Biochemist: A loop tryptophan stands out at this site on acylphosphatase from Propionibacterium sp. oral taxon 192.

The target sequence is: MGEVRGVRVLVGGRVQGVGFRWSTLHRAEALGLTGWVRNLPDGHVEVLAHGEAAVIDAFVEWLREGPRWAQVRELRVYAVPHDPGLIGFTVR

The starting minibinder, 87 residues long, is: HRREDLEVVPPAPDGDEAAGLPPRARARFDLDAEPPTATLTMTVYGPGGERLREFTATVAHVVDRPEAINDALDYAFFLADRWVDAR

Predicted complex (target, then binder):
Amino acid sequence: MGEVRGVRVLVGGRVQGVGFRWSTLHRAEALGLTGWVRNLPDGHVEVLAHGEAAVIDAFVEWLREGPRWAQVRELRVYAVPHDPGLIGFTVR
Amino acid sequence: HRREDLEVVPPAPDGDEAAGLPPRARARFDLDAEPPTATLTMTVYGPGGERLREFTATVAHVVDRPEAINDALDYAFFLADRWVDAR
């Protein structure tokens, strides 16, 4: 059983309106992660995710690339405390 | 009736020559509908520019939810990506 981690990720580039949020949901659900993804007004995509540390690391590496038509030019990762109130993974 | 078209063409990824042409999406608004709607049509192209697949989706509340079009575009691109992966 691995350590549980939380991350907040800011993704920049050509990342809104290109399938990023729904692809993130699809990937996160396949990985069993909890959290959410949303578009920010400044053009970033913000992702909050909690899960096993190794799974979180893999998820972050996926976010660095993104879906087929996204162009990720910036990825910032912040550790966050576990939020036990988060159930499932949603698009906001 | 007002009908406005919105055309979206994302740039091709760097170094991804096998991906083919990027999808094109158009939105047609029906602001007299109750609630107001937009119909998105997204076309996926092959490497030679041939039309491979078309996705159509209608979203409502496009006046009350300014983000509705962007949400629909996001979902349409996701579906196109899944379809390409499944081929």

How do they meet?

Structural biologist: Every structure here is computed, so every effect on binding is a prediction, not a measurement. That tryptophan, target Trp69, touches binder Pro23 and several residues of a binder helix. Along this helix, Asp74 hydrogen-bonds to the target backbone from Gly19 to Trp22, and Phe78 lies against Trp22, Ser23 and His26 on a helix of the target. Binder Asp71 and Asp74 pair with target Arg21, and binder Asp81 and Asp85 with target Arg68.

Biochemist: Should Asn70→Tyr + Asp85→Phe be avoided in the binder?

Structural biologist: Yes, predicted binding drops sharply. Both positions lie on the binder helix, where Asn70 only grazes the target and Asp85 forms a salt bridge with target Arg68. The variant cannot be placed reliably, so crowding at 70 and lost charge at 85 are both possible causes.

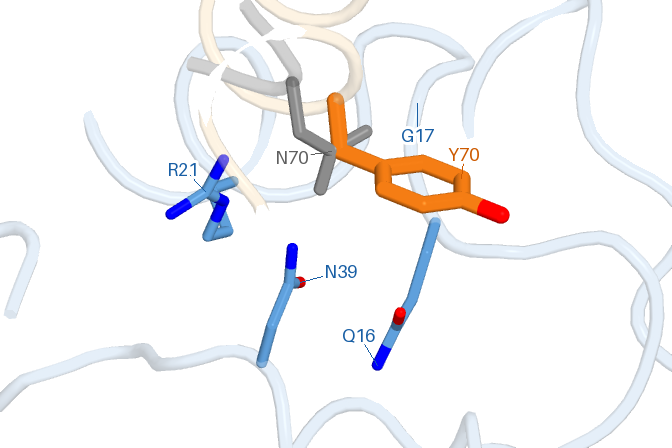
Asn70→Tyr near target Gln16, Gly17, Arg21 and Asn39, with the old side chain gray, the new one orange and target residues blue. The close-ups each come from a single predicted structure, whose polar contacts are dashed; the text follows the consensus of the predictions, so the two can differ.

Biochemist: Does the Phe78→Leu + Ala80→Met variant hold the target more tightly?

Structural biologist: Seemingly not; its modelled grip loosens greatly, and no dependable pose emerges. Leucine removes the ring lying against target Trp22, Ser23 and His26, while methionine adds bulk where alanine meets target Trp69. Either could spoil the fit of the helix.

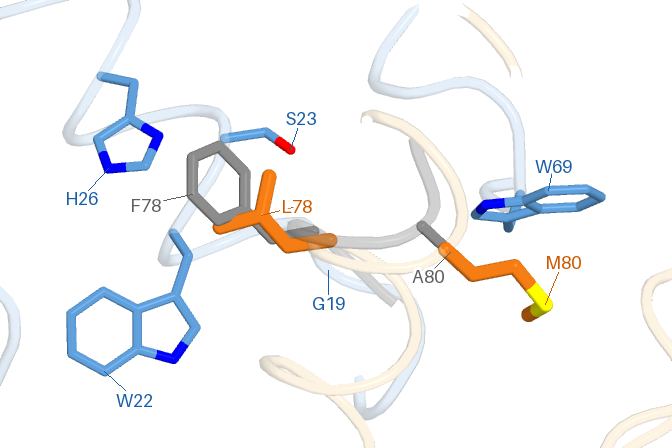
Phe78→Leu + Ala80→Met with target Trp22, Ser23, His26 and Trp69.

Biochemist: Were the binder to carry Pro10→Ala + Asp74→Leu, how would it fare?

Structural biologist: Likely far worse than the current lead, which is still the starting design. Binder loop residue Pro10 merely brushes target Arg14, whereas Asp74 makes hydrogen bonds to the target backbone and a salt bridge that a leucine side chain cannot. I suspect that loss, but the mutations come together and the new pose is uncertain.

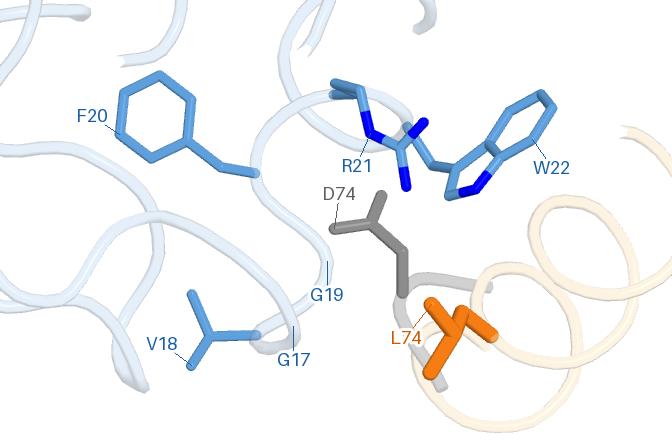
Asp74→Leu beside the target stretch from Gly17 to Trp22.

Biochemist: Should Asp14→Tyr be avoided?

Structural biologist: Not necessarily; it is predicted to be neutral. This loop aspartate hardly reaches target Gln71, while tyrosine rests against it and forms a hydrogen bond. The added contact brings no evident benefit, and the mutation is not kept.

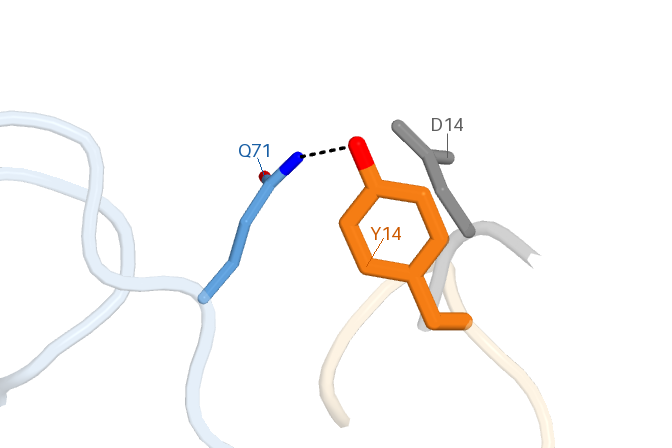
Asp14→Tyr with target Gln71.

Biochemist: Does the Phe78→Glu variant hold on to the target more tightly?

Structural biologist: Seemingly not; its modelled grip loosens. Glutamate still touches target Trp22 but trades packing on Ser23 and His26 for hydrogen bonds. New contacts appear with target Arg14, Gln16 and Val18, yet binder Asp74 loses its bonds to the backbone of target Arg21 and Trp22, and binder Ala80 leaves target Trp69. A charged side chain appears to seat the helix less well than a broad nonpolar ring.

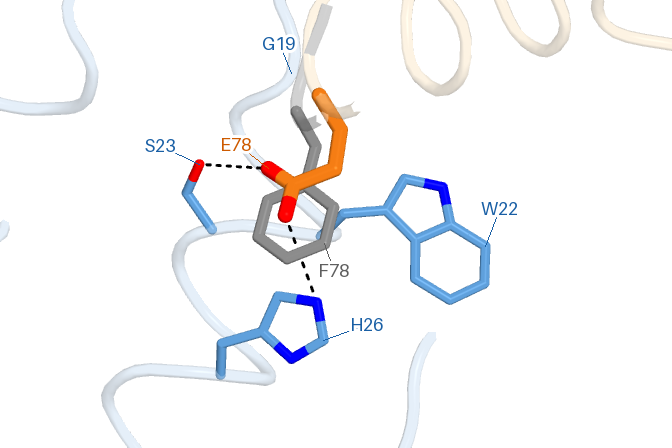
Phe78→Glu with target Gly19, Trp22, Ser23 and His26.

Biochemist: How would a binder with Pro23→Leu compare?

Structural biologist: Likely on par with the current lead, which stands. Leucine takes over the loop proline's contact with target Trp69, while binder Pro11 also reaches Trp69 and binder Phe77 meets target Gly17. One nonpolar side chain apparently substitutes for the other.

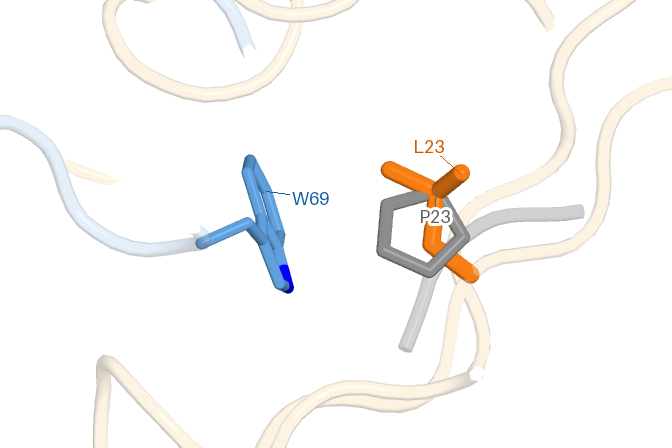
Pro23→Leu with target Trp69.

Biochemist: Is Val8→Met one to avoid?

Structural biologist: Not necessarily; computed binding is about the same, so valine stays. Neither side chain makes lasting contact with the target from this loop position, which probably explains the indifference.

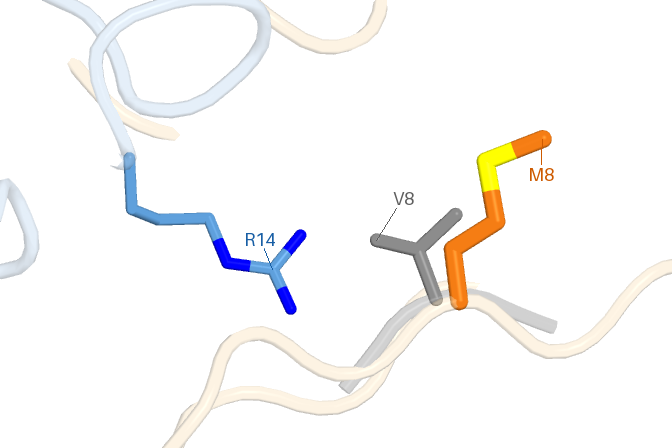
Val8→Met with target Arg14.

Biochemist: Does Phe78→His give a tighter hold?

Structural biologist: Seemingly not; the predicted hold weakens. Histidine keeps the contacts with target Trp22, Ser23 and His26 and adds a hydrogen bond to Ser23, while binder Asp81 gains packing against target Arg68. The contacts alone don't explain the decline. Perhaps the smaller, more polar ring pays more to shed its water than the new bond returns.

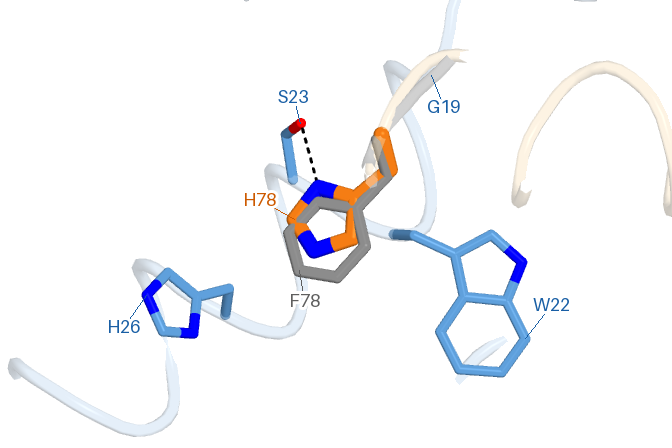
Phe78→His with target Gly19, Trp22, Ser23 and His26.

Biochemist: Were the binder to carry Phe78→Ala + Asp81→Gly, how would it fare?

Structural biologist: Likely worse than the current lead, with no trustworthy pose. Alanine removes the ring, while glycine removes the side chain that pairs with target Arg68 and touches Trp69, and may loosen the helix. Their shares cannot be separated.

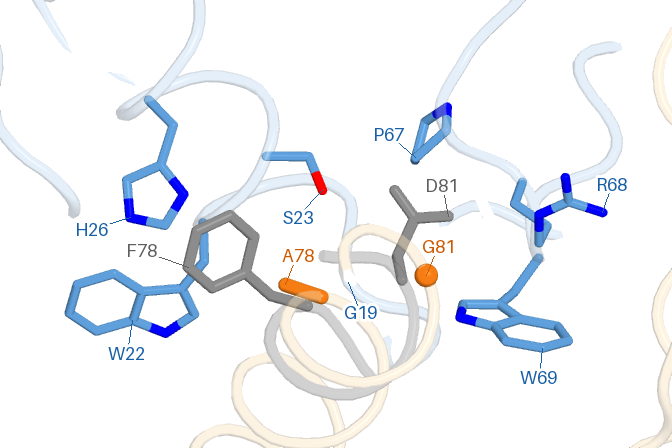
Phe78→Ala + Asp81→Gly with target Trp22, Ser23, His26, Arg68 and Trp69.

Biochemist: Should Pro23→Ile + Asn70→Val be avoided?

Structural biologist: No, it boosts predicted binding and becomes the current lead. Isoleucine keeps the contact with target Trp69, and valine, like asparagine, only skims the target. Binder Leu21 gains a backbone hydrogen bond to Trp69 and binder Phe77 reaches target Gly17, though binder Asp81 leaves Trp69. The interface may settle better, but neither mutation can claim the credit alone.

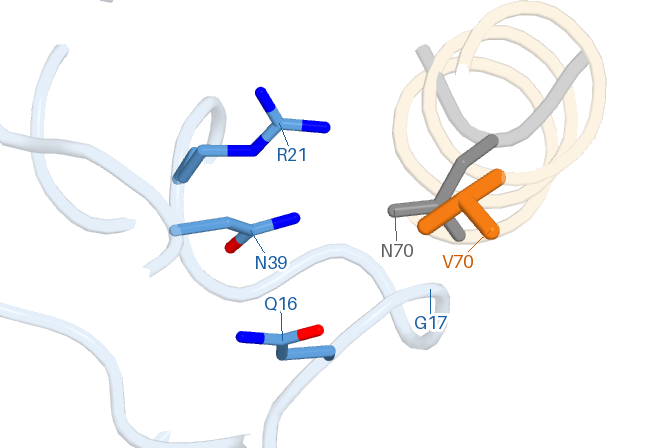
Asn70→Val with target Gln16, Gly17, Arg21 and Asn39.

Biochemist: Does the Ala19→Glu variant hold on more tightly?

Structural biologist: Seemingly not; its predicted grip is similar, so alanine stays. Glutamate could in principle pair with target Arg68, but from this binder loop it only brushes it, as alanine does.

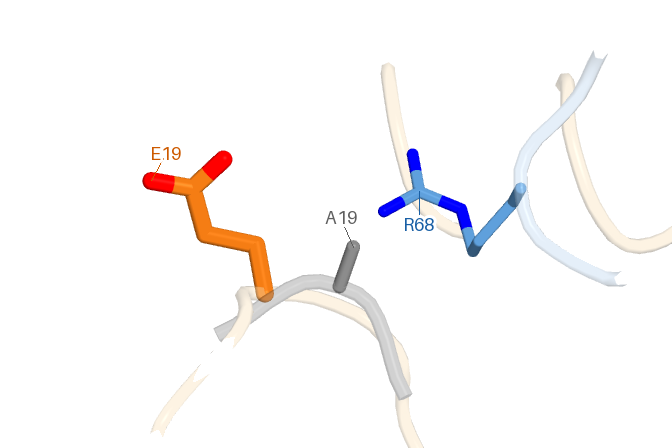
Ala19→Glu with target Arg68.

Biochemist: How would the binder fare with Ala76→Leu?

Structural biologist: It is expected to do better, and this becomes the current lead. Neither residue has a steady target contact, so the contacts don't explain it. Leucine might support the helix within the binder's own fold.

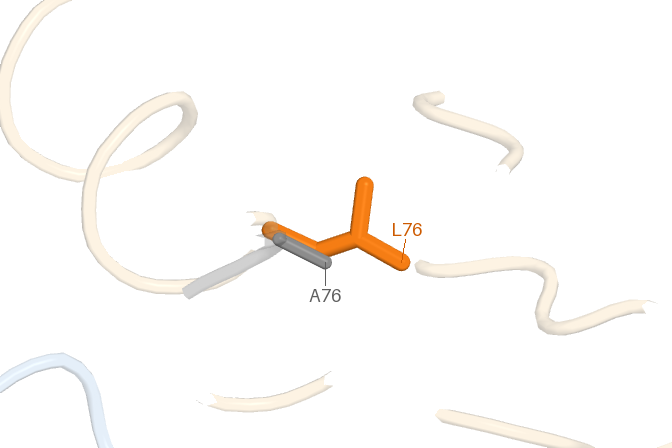
Ala76→Leu, with no target residue close enough to draw.

Biochemist: Should Asp74→Leu + Phe78→Tyr be avoided?

Structural biologist: Yes, predicted binding falls steeply, leaving no reliable pose. Tyrosine preserves an aromatic ring, but leucine cannot reproduce the hydrogen bonds to the target backbone from Gly19 to Trp22. That stretch begins a target helix, where free amide groups suit a carboxylate. Losing it seems the likelier cause, though this step does not isolate it.

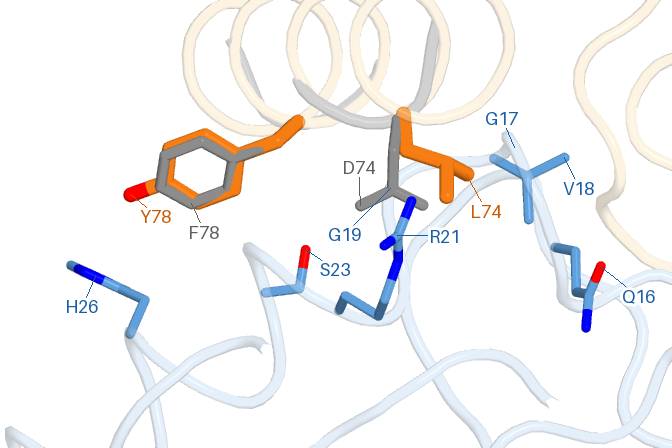
Asp74→Leu + Phe78→Tyr laid onto the earlier design's pose, with target Gly17, Gly19, Arg21, Ser23 and His26.

Biochemist: Does Phe78→Leu + Asp85→Asn tighten the hold?

Structural biologist: Seemingly not; the computed grip is far looser. Leucine touches target Trp22 but loses Ser23 and His26, and asparagine reduces the salt bridge with target Arg68 to a hydrogen bond. Binder Asp74 also slips along the target backbone, from Phe20, Arg21 and Trp22 toward Gly17 and Val18, suggesting a displaced helix.

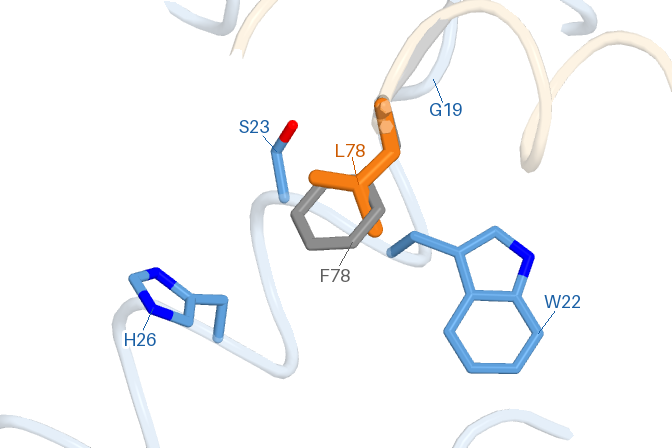
Phe78→Leu with target Gly19, Trp22, Ser23 and His26.

Biochemist: Were the binder to carry Ile23→Glu + Phe78→Tyr, how would it compare?

Structural biologist: Likely better than the current lead, and both mutations carry forward. Tyrosine keeps the ring's contacts with target Trp22, Ser23 and His26. Glutamate leaves target Trp69 and just grazes Arg14, while binder Arg24, Met42 and Val44 close around Trp69. That packing may outweigh losing binder Leu21's hydrogen bond and Phe77's contact with target Gly17, but each mutation's contribution is unresolved.

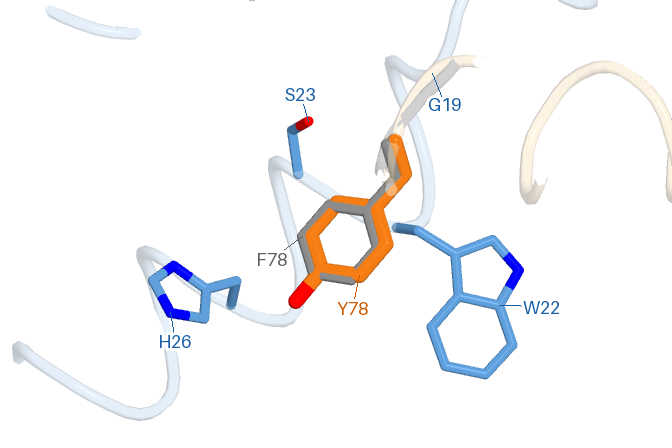
Phe78→Tyr with target Gly19, Trp22, Ser23 and His26.

Biochemist: Is Asp74→Leu + Val84→Glu one to avoid?

Structural biologist: Yes, expected binding drops greatly, and the pose is unsettled. The backbone-binding carboxylate goes again, and a charge replaces the helix valine resting against target Arg68 and Trp69. Both could hurt.

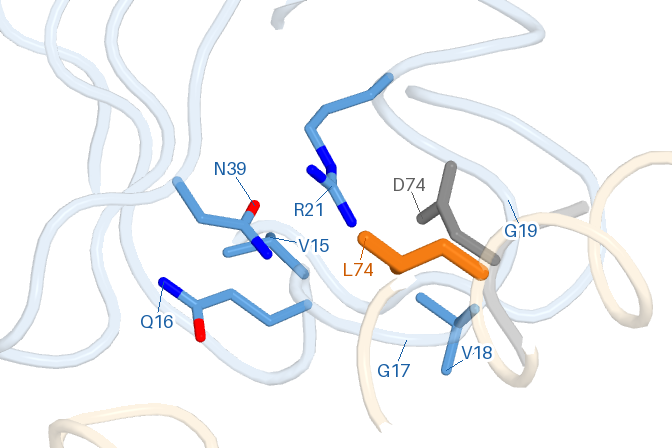
Asp74→Leu laid onto the earlier design's pose, with target Gln16, Gly17, Val18, Gly19 and Arg21.

Biochemist: Does the Arg3→Gln + Glu23→Trp variant grip more tightly?

Structural biologist: Seemingly not; its predicted hold weakens. Loop position 3 has no steady target contact either way. The new tryptophan meets target Trp69 and binder Leu21 regains its hydrogen bond, but binder Arg24 loses its contact there, perhaps a poor exchange.

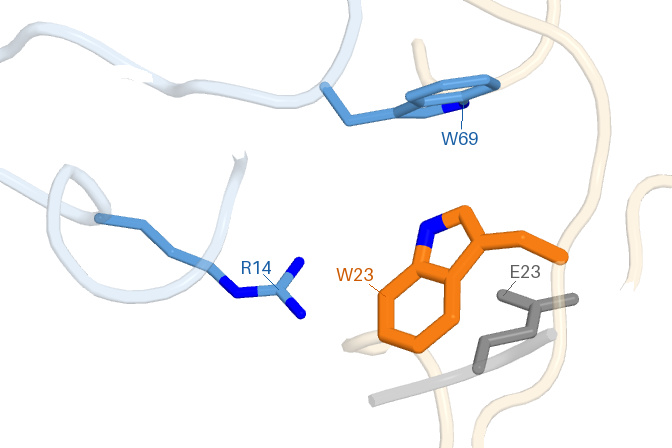
Glu23→Trp with target Arg14 and Trp69, the old binder laid onto the new pose.

Biochemist: How would Val70→Asp + Tyr75→Arg fare?

Structural biologist: Likely far worse than the current lead. Position 70 stays at the fringe, while arginine scarcely reaches target Trp22, where binder Tyr75 lies snugly. Binder Asp74 regains a salt bridge with target Arg21, yet lost aromatic packing or added charge at 70 may cost more.

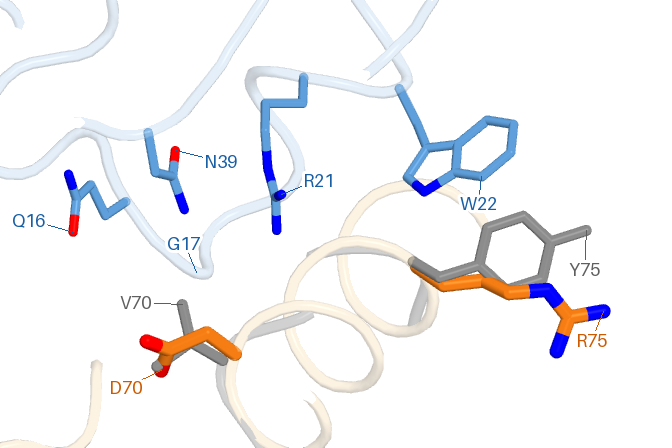
Val70→Asp + Tyr75→Arg with target Gln16, Gly17, Arg21, Trp22 and Asn39.

Biochemist: Should Arg24→Ala be avoided?

Structural biologist: Yes, predicted binding drops sharply. Alanine loses this loop arginine's contact with target Trp69, and binder Val44 and Val84 lose theirs too. The long side chain seems to hold that cluster together.

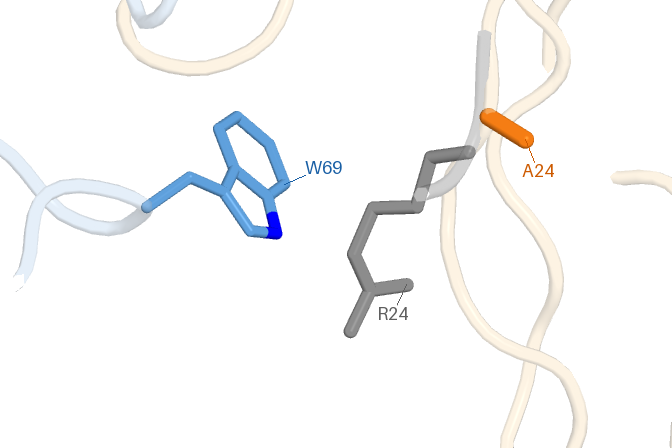
Arg24→Ala with target Trp69.

Biochemist: Which design comes out best?

Structural biologist: The one carrying Pro23→Glu + Asn70→Val + Ala76→Leu + Phe78→Tyr, predicted to bind far better than the start.

Its sequence is: HRREDLEVVPPAPDGDEAAGLPERARARFDLDAEPPTATLTMTVYGPGGERLREFTATVAHVVDRPEAIVDALDYLFYLADRWVDAR

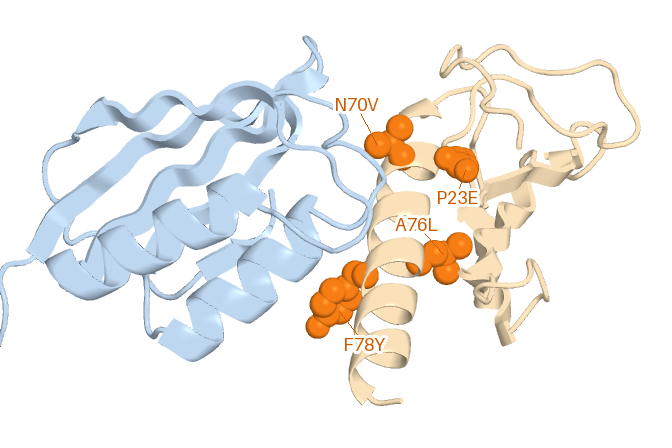
The final complex, target pale blue and binder pale orange, with side chains that differ from the start as orange spheres.

Biochemist: What does this target want from a binder?

Structural biologist: The predictions favor an aspartate at binder position 74 facing the target backbone from Gly19 to Trp22, phenylalanine or tyrosine at 78, and tyrosine at 75 against target Trp22. They favor acidic residues at 71, 81 and 85 opposite target Arg21 and Arg68, and enclosing target Trp69 with binder Arg24, Met42, Val44, Phe77, Ala80 and Val84. Away from the interface, they prefer leucine to alanine at 76. Single mutations support the choices at 24, 76 and 78; the rest lean on contacts or paired mutations. The predictions disfavor leucine at 74, smaller or charged residues at 78, and trimming Arg24 to alanine.